The target is a DUF2795 domain-containing protein from Microbacterium, possibly represented here by a single domain. The binder is an antibody Fv.

Target sequence: MRHHSPHTSTLESAAHERLLGTLRSIDYPATKDDLLRIAVLDHLEVPTIDAIHELPTRDYHGISEVLKEIALD

Starting binder: VH: EVQLVESGGGLVQPGGSLRLSCAASGFTLSDFNMHWVRQAPGKGLEWVASIQFDLGTTYYADSVKGRFTISADTSKNTAYLQMNSLRAEDTAVYYCARLAKGGAFDYWGQGTLVTVSS VL: DIQMTQSPSSLSASVGDRVTITCRASQSISDFLAWYQQKPGKAPKLLIYSASTLQSGVPSRFSGSRSGTDFTLTISSLQPEDFATYYCQQSDSSPKTFGQGTKVEIK

Co-folded model of the target and the binder:
């Protein structure tokens, strides 16, 4: 059974690395709207943008705080 | 070649004002977040302010909020730091620095010295 | 604010020595940490970002590692041009904060 092949994990890892690149380029505090705007400008993947939409509406004070709340698998 | 060149430092009395300039070349200023970082003589590095062009937002260290203003003139590819109500503890070399895509400061200017003394 | 505690404050070493500098964050910053080298009268120079990624043009004798909130800069074989002050900086949260620096001096 090959449900989570290394190739599939590599693609998800690439999306995660692009997300990290975007989050590193932001000065904090940042709102959910700020995160969405930068993610769209950086052309992040649709699942990543959807995950940002699911974030609680509040100020985020750092990258680790965003990553703690974001639902990416 | 990427370069950042600060200018505008000098000697000023407490309560006075200075405007620092950071002229960028070799890249478009508004493609990056730009920061000011200072270093008091013989001391470590302290972040001061930043401007994020994509969002149109500015950020300040608590020690300078209300007194310093970061801005930019994109037609001149230049960032600025307006420093008002200067205090002795603002004495430092002021660097401008570019935030790299990797989240660290990959290019710094040579710095400009601000001395606040009566 | 996240405090970055750097140790030692200074050290003396000879050319060829292995040098280790540590930095501890006051809370989790994941691997969002950078290391800088600064020589007198000069601006800081980026060495390592993301805790362990070597900046382009930096010699491979420099390396970085992380264990939890403890971060290490290692110079595997110290060279004459490596005598400088080294700073860590957390890049996770605002305000971005630096360690107090470690001065590496000739023995």
């Amino acid at each position: 059974m090959r449900h989570h092949s290394p190739h599939t994990s590599t693609l998800e890892s690439a999306a995660h690395e692009r997300l990290l690149g975007t989050l590193r380029s932001i000065d904090y505090p940042a709102t959910k709207d700020d995160l969405l705007r930068i993610a769209v400008l950086d052309h992040l993947e649709v699942p990543t943008i959807d995950a940002i939409h699911e974030l609680p509406t509040r100020d985020y004070h750092g990258i680790s705080e965003v990553l703690k709340e974001i639902a990416l698998d | 070649e990427v370069q950042l060149v600060e200018s505008g430092g000098g000697l000023v009395q407490p309560g006075g004002s200075l405007r620092l300039s950071c002229a960028a070349s070799g890249f478009t200023l508004s493609d990056f977040n730009m920061h000011w970082v200072r270093q008091a003589p013989g001391k470590g590095l302290e972040w001061v302010a930043s401007i994020q062009f994509d969002l149109g937002t500015t950020y300040y260290a608590d020690s300078v909020k209300g007194r310093f203003t970061i801005s930019a003139d994109t037609s001149k590819n230049t960032a600025y730091l307006q420093m008002n109500s200067l205090r002795a503890e603002d004495t430092a070399v002021y660097y401008c620095a570019r935030l790299a895509k990797g989240g660290a400061f990959d290019y710094w200017g040579q710095g400009t010295l601000v001395t606040v003394s009566s | 604010d996240i405090q970055m505690t750097q140790s030692p404050s200074s050290l003396s070493a000879s050319v060829g020595d292995r040098v280790t500098i540590t930095c501890r964050a006051s809370q989790s910053i994941s691997d969002f940490l950078a290391w800088y080298q600064q020589k007198p009268g000069k601006a800081p120079k980026l060495l390592i970002y993301s805790a362990s990624t070597l900046q382009s043009g930096v010699p491979s004798r420099f390396s970085g590692s992380r264990s939890g909130t403890d971060f290490t800069l290692t110079i595997s074989s110290l060279q004459p041009e490596d005598f400088a002050t080294y700073y860590c900086q957390q890049s996770d949260s605002s305000p971005k904060t630096f360690g107090q620096g470690t001065k590496v001096e000739i023995k």

The site centres on the target loop I26 to P29, with helical residues from L20 to S25 and D34 to D42 on either side, and the nearby stretch H61 to L67. Binder residues carry H: for the heavy chain or L: for the light chain, and target residues have no prefix. Numbering is sequential along each chain. All structures and binding effects described here, however plausible, are computed predictions and have not been measured. Each variant is compared with the parent sequence, meaning the best design so far.

The first variant is H:G103Y+L:S94E. H:G103 in CDR-H3 grazes R24, while L:S94 in CDR-L3 rests against Y28 and hydrogen-bonds to the backbones of Y28 and H61. If both substitutions are introduced, predicted binding is severely impaired, so the parent stays. No reliable pose emerges. Either larger side chain may crowd the interface, but their effects cannot be separated.

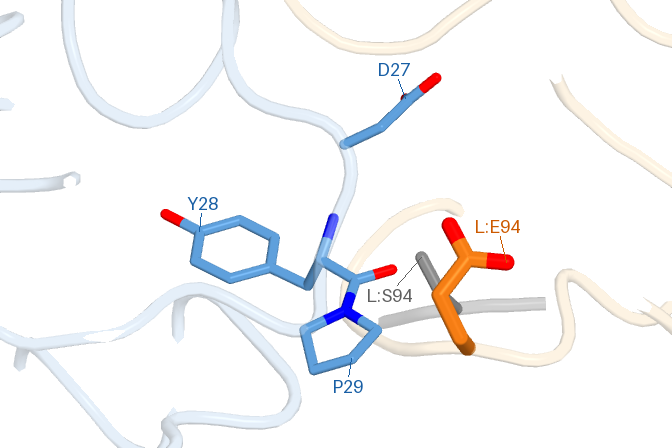
L:S94E beside D27, Y28 and P29, with the old side chain in gray, the new one in orange and target residues in blue. The close-ups each come from a single predicted structure, whose polar contacts are dashed; the discussion ignores those that don't recur across predictions.

L:S50I replaces a CDR-L2 serine that hydrogen-bonds to R24. It makes modelled binding no different to speak of, and is not kept. Isoleucine lies against R24, so nonpolar contact may compensate for the missing hydrogen bond.

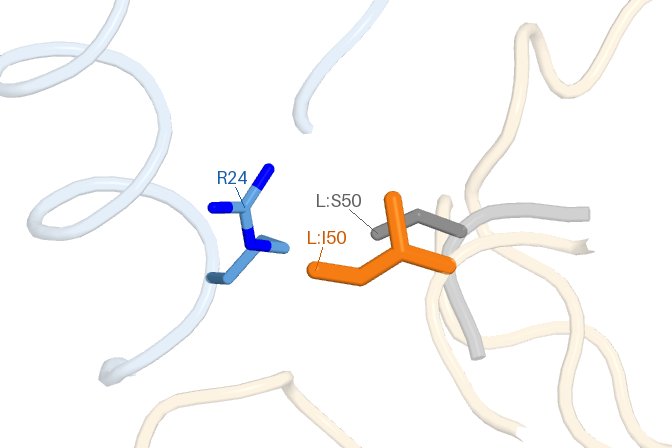
L:S50I beside target R24.

L:F32L alters the CDR-L1 ring that sits against L20, R24, I63 and L67. Predicted target engagement is reduced, and phenylalanine stays. The variant cannot be placed on the target with confidence. A plausible reason for the decline is that leucine covers this mostly hydrophobic patch less fully than a broad aromatic ring.

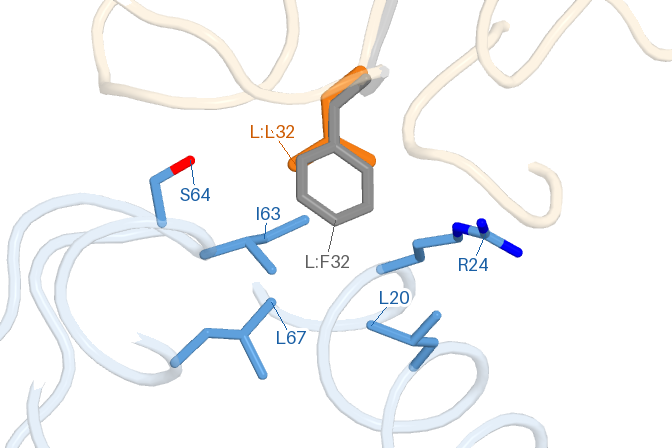
L:F32L laid onto the parent pose, with target L20, R24, I63, S64 and L67.

H:G103R+L:I29F changes two residues in marginal contact, H:G103 with R24 and the CDR-L1 residue L:I29 with S64. Computed affinity declines steeply, and the pair is dropped. There is no dependable pose to inspect. Arginine could repel R24, the heavy-chain loop may need glycine here, or phenylalanine could distort CDR-L1. Both variants that replace H:G103 fare badly, but neither changes it alone.

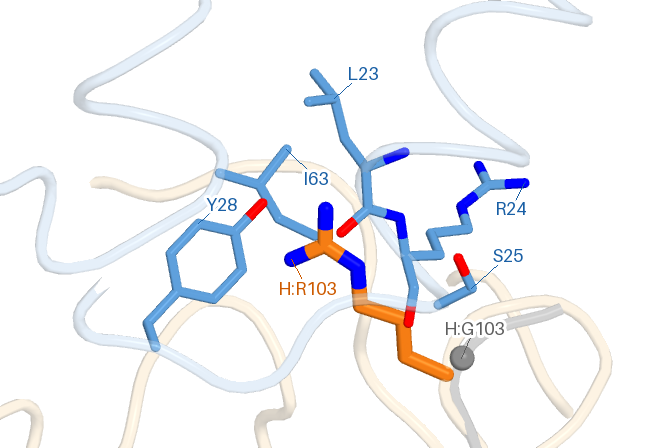
H:G103R laid onto the parent pose, with target L23, R24, S25, Y28 and I63.

H:G102N gives a side chain to the neighbouring CDR-H3 glycine, which also only brushes R24. The predicted verdict is an improved binder, and this becomes the parent sequence. Asparagine touches R24 just as lightly, so the contacts do not explain the gain. It may help by limiting the loop's flexibility.

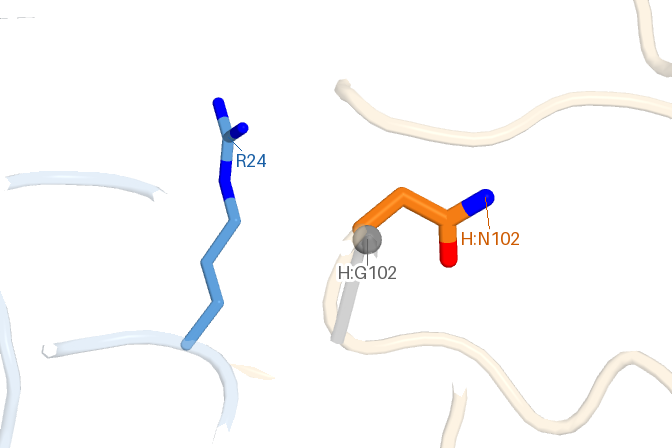
H:G102N near target R24.

H:K101G+L:F32L combines substitutions in CDR-H3 and CDR-L1. H:K101 skims G21, R24 and S25, and L:F32 now lies against L20, I63 and L67. With both introduced, binding is predicted to suffer, and neither is kept. Glycine remains in faint contact with G21 and R24, while leucine meets R24 and I63 but no longer packs against L20 or L67. That smaller footprint fits the result for L:F32L alone, although removing the lysine may also matter.

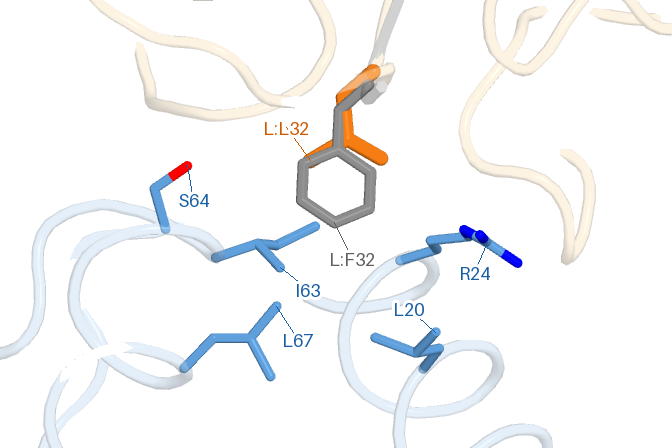
L:F32L among target L20, R24, I63, S64 and L67.

H:L55A shortens a CDR-H2 leucine that leans on D34 and R37. It makes predicted binding weaker, so leucine stays. Alanine contacts I38 instead, and L:S93 gains a hydrogen bond to the H61 backbone. However, H:D54 loses its packing against I38, and H:Y59 loses both its packing against Y28 and its bond to the D27 backbone. Leucine's reach probably helps seat the surrounding loop.

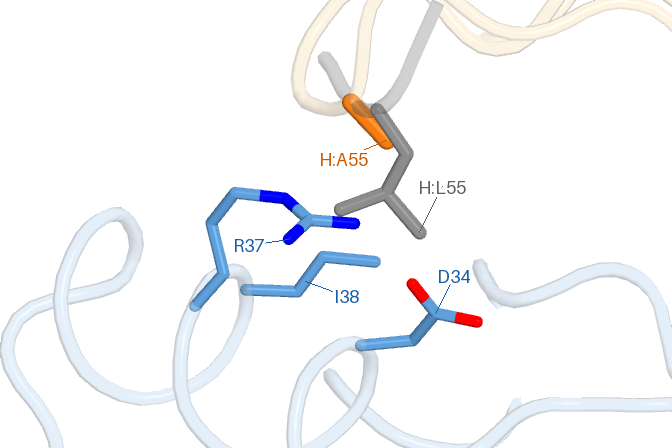
H:L55A beside target D34, R37 and I38.

L:S50Y puts an aromatic side chain in place of the serine bonded to R24. Modelled target engagement is greatly reduced, and the parent is retained. No trustworthy pose is found. Since isoleucine is tolerated here, the long, rigid shape of tyrosine is a likelier cause than loss of the serine hydroxyl.

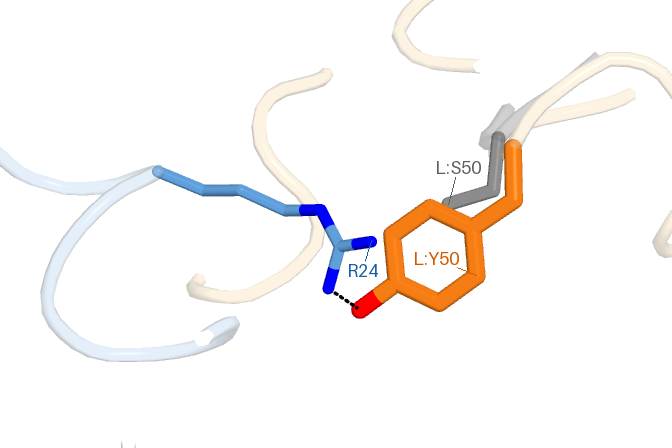
L:S50Y beside target R24.

L:S30T adds a methyl group to a CDR-L1 serine that just reaches S64. Expected affinity falls below that of the parent sequence, which is kept. Threonine forms a hydrogen bond to S64, but L:D92 stops packing against the same residue. The new bond may come at the expense of a better fit by CDR-L3.

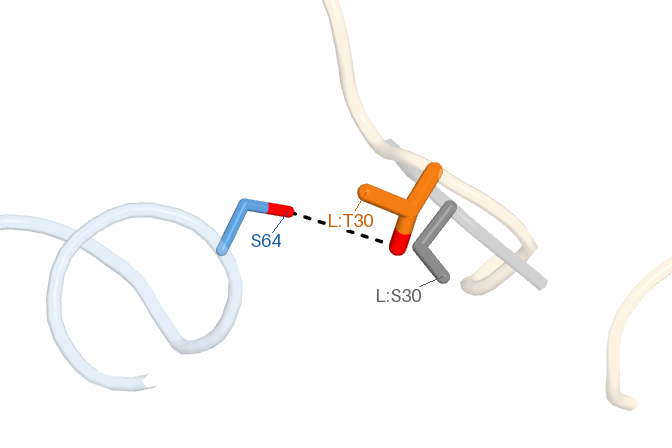
L:S30T near target S64.

H:N33V+L:D92E involves CDR-H1 and CDR-L3. H:N33 hydrogen-bonds to the S25 backbone, while L:D92 bonds backbone to backbone with I63 and both packs against and bonds to S64. The pair yields a better predicted binder and becomes the parent sequence.

Valine makes only glancing contact with S25, I26 and D27. Glutamate preserves the aspartate's interactions, adds packing against G62 and I63, and bonds further to the I63 backbone. Elsewhere, the H:D54 backbone bonds to R37 and H:K101 bonds to R24 and S25, while H:Y59 loses its bond to the D27 backbone. The longer acid may better reach the start of the helix at I63, where exposed backbone amides would suit a carboxylate. Still, neither substitution can be credited alone.

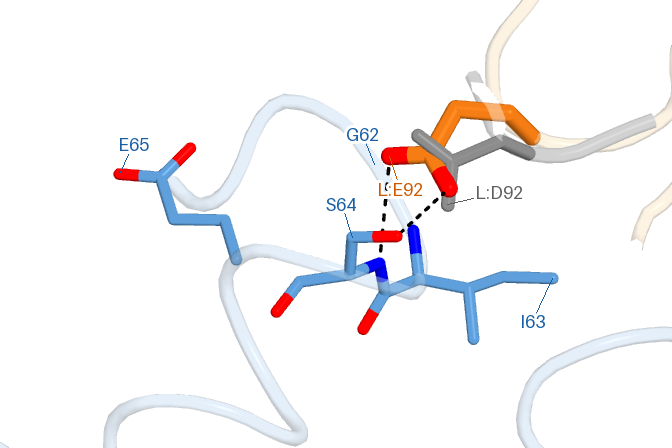
L:D92E with target G62, I63, S64 and E65.

In H:K101Q+L:F32I, the lysine being replaced now forms a salt bridge with D42, packs against and bonds to S25, and bonds through its backbone to R24. L:F32 covers L20, R24 and I63. If both substitutions are made, the prediction is impaired binding, so they are set aside. Glutamine retains the R24 bond and contacts G21, but gives up the S25 interactions and offers D42 only a hydrogen bond. Isoleucine loses L20, and L:S50 loses its bond to R24. Lost charge pairing, reduced hydrophobic coverage or both could be responsible.

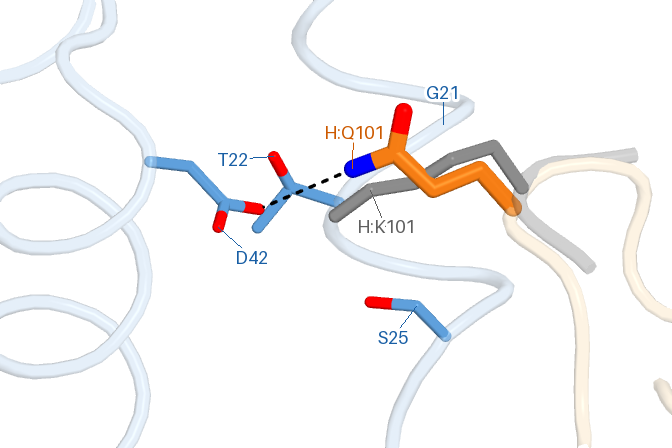
H:K101Q with target G21, T22, S25 and D42.

L:S30L places a hydrophobic side chain where serine lightly touches S64. It makes computed binding much weaker and is discarded. Leucine only skirts S64 and L67, while L:E92 loses its packing against I63. The hydrogen bonds from H:K101 to S25 and from L:K96 to the I26 backbone also disappear. Together with L:S30T, this suggests that extra bulk here unsettles neighbouring contacts.

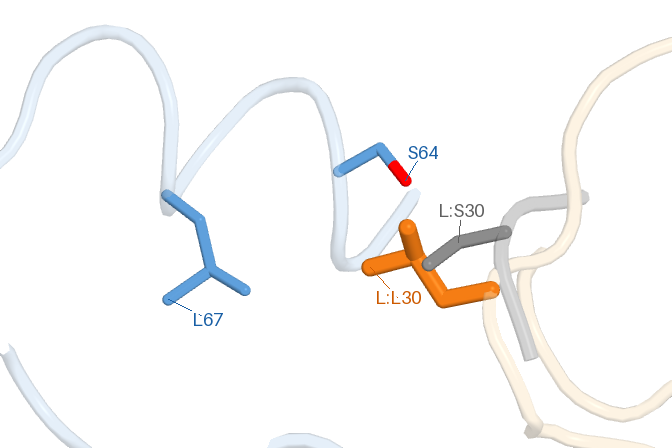
L:S30L near target S64 and L67.

L:S94T adds a branch to the serine that now bonds to D27 and the Y28 backbone and rests against Y28. Predicted target engagement is comparable to that of the parent sequence, and serine stays. Threonine preserves the Y28 interactions, although the D27 bond is lost, as is the bond from L:K96 to I26. The hold on Y28 appears to be what matters most here.

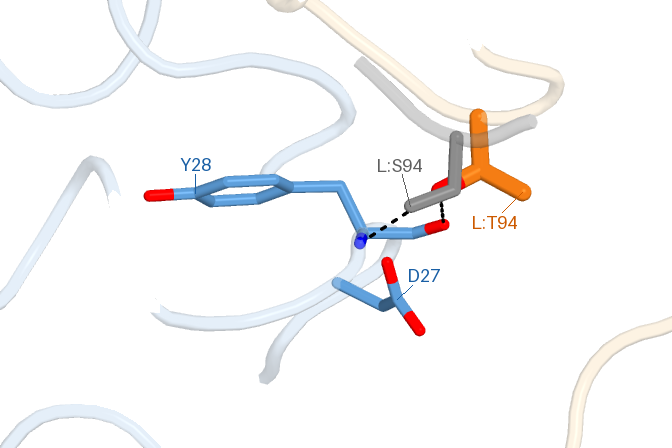
L:S94T beside target D27 and Y28.

H:Q52Y replaces a CDR-H2 glutamine that lies against I26 and bonds to the D27 backbone. Modelled affinity declines, and the substitution is not carried forward. Tyrosine contacts I26 and I38 but lacks the backbone bond, and H:D54 loses its contacts with R37, I38 and L41. New hydrogen bonds from H:H35 and H:Y59 to D27, and from H:L55 to R37, apparently do not compensate. The ring may displace its neighbour from the helix.

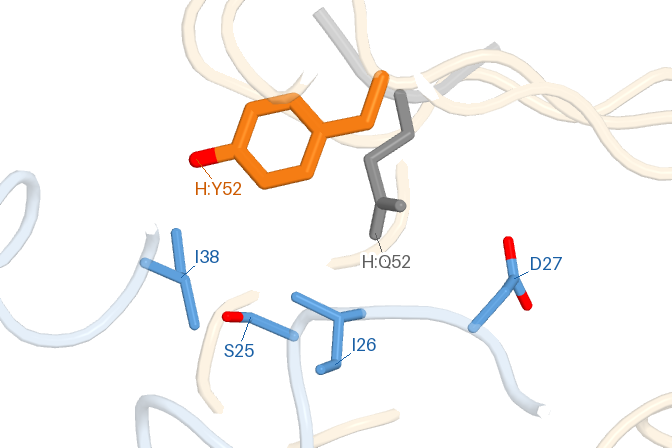
H:Q52Y with target S25, I26, D27 and I38.

H:D54R reverses the charge of a CDR-H2 residue that rests on I38 and L41 and bonds through its backbone to R37. The computed verdict is an improved binder, which becomes the parent sequence. Arginine keeps the I38 and L41 packing and forms a salt bridge with D42. The R37 bond goes, along with the H:K101 contacts to S25 and the L:S94 bond to D27. Arginine probably suits this spot because its aliphatic stem can cross the hydrophobic residues while its positive tip reaches the acid.

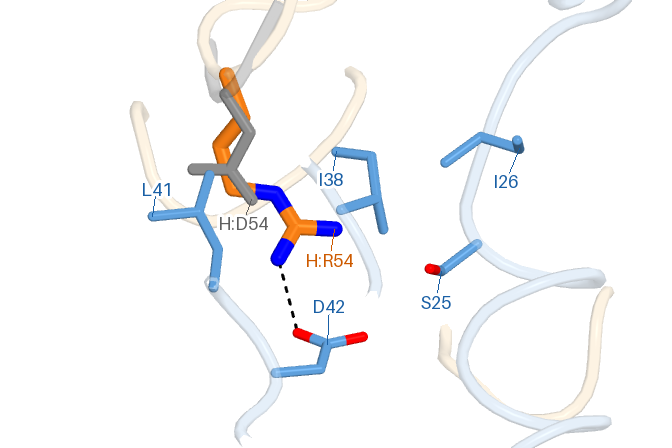
H:D54R with target S25, I26, I38, L41 and D42.

L:K96R exchanges a CDR-L3 lysine, bonded to the I26 backbone, for another basic residue. If it is introduced, predicted binding is essentially unchanged, so lysine stays. Arginine bonds to the R24 and I26 backbones and forms a salt bridge with D27. These additions bring no evident benefit, perhaps because stripping water from the charged groups offsets them.

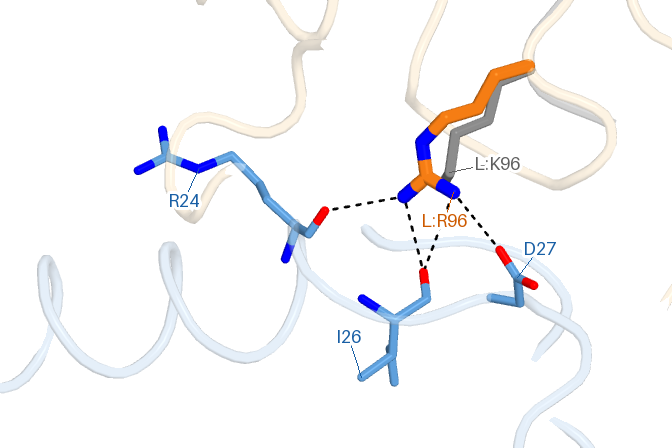
L:K96R beside target R24, I26 and D27.

L:S50Y is tested on the current parent, in which serine still bonds to R24. It makes expected binding weaker and is not adopted. This time tyrosine is modelled both bonding to and lying against R24, so its contacts do not explain the decline. Its poor showing in both backgrounds suggests that the ring is costly to accommodate.

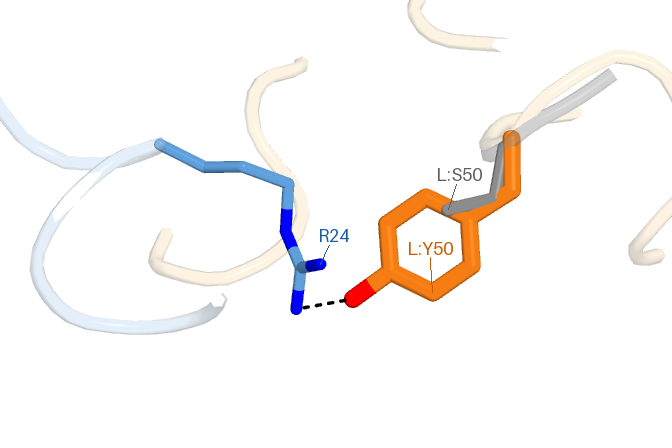
L:S50Y next to target R24.

The best design overall is H:N33V+H:D54R+H:G102N+L:D92E. It is predicted to bind far better than the starting design, and its interface is modelled with confidence.

Final binder: VH: EVQLVESGGGLVQPGGSLRLSCAASGFTLSDFVMHWVRQAPGKGLEWVASIQFRLGTTYYADSVKGRFTISADTSKNTAYLQMNSLRAEDTAVYYCARLAKNGAFDYWGQGTLVTVSS VL: DIQMTQSPSSLSASVGDRVTITCRASQSISDFLAWYQQKPGKAPKLLIYSASTLQSGVPSRFSGSRSGTDFTLTISSLQPEDFATYYCQQSESSPKTFGQGTKVEIK

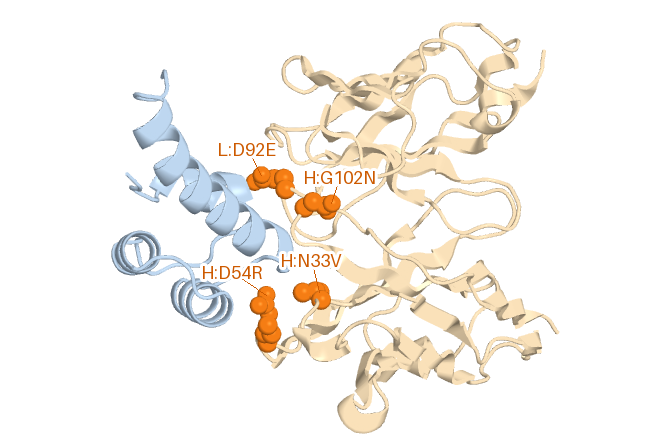
The whole final complex, with the target in pale blue, the binder in pale orange and side chains that differ from the start as orange spheres.

Along the target's D34 to D42 helix, the predictions favor long side chains and positive charge. Leucine at H:55 covers D34, R37 and I38, while arginine at H:54 crosses I38 and L41 to pair with D42, which H:K101 also engages. On the light-chain side, they favor an aromatic ring at L:32 against L20, R24 and I63. Glutamate at L:92, against G62 to S64, is favored together with valine at H:33. Asparagine is preferred to glycine at H:102, despite making little contact.

The central loop is held by hydrogen bonds from H:S50, H:Q52, H:Y59, L:S94 and L:K96, many of them to its backbone, with H:L99 resting against S25 and I26. Here the predictions favor glutamine over tyrosine at H:52, and accept either serine or threonine at L:94 and either lysine or arginine at L:96.

They argue against trimming H:L55, replacing the L:F32 ring with an aliphatic side chain, enlarging L:S30, or placing tyrosine at L:50, where serine or isoleucine serves. Large residues at H:103 and loss of the charge at H:101 are also suspect, though tested only in pairs. Throughout, an added contact is no guarantee of better predicted binding, especially when neighbouring residues lose theirs.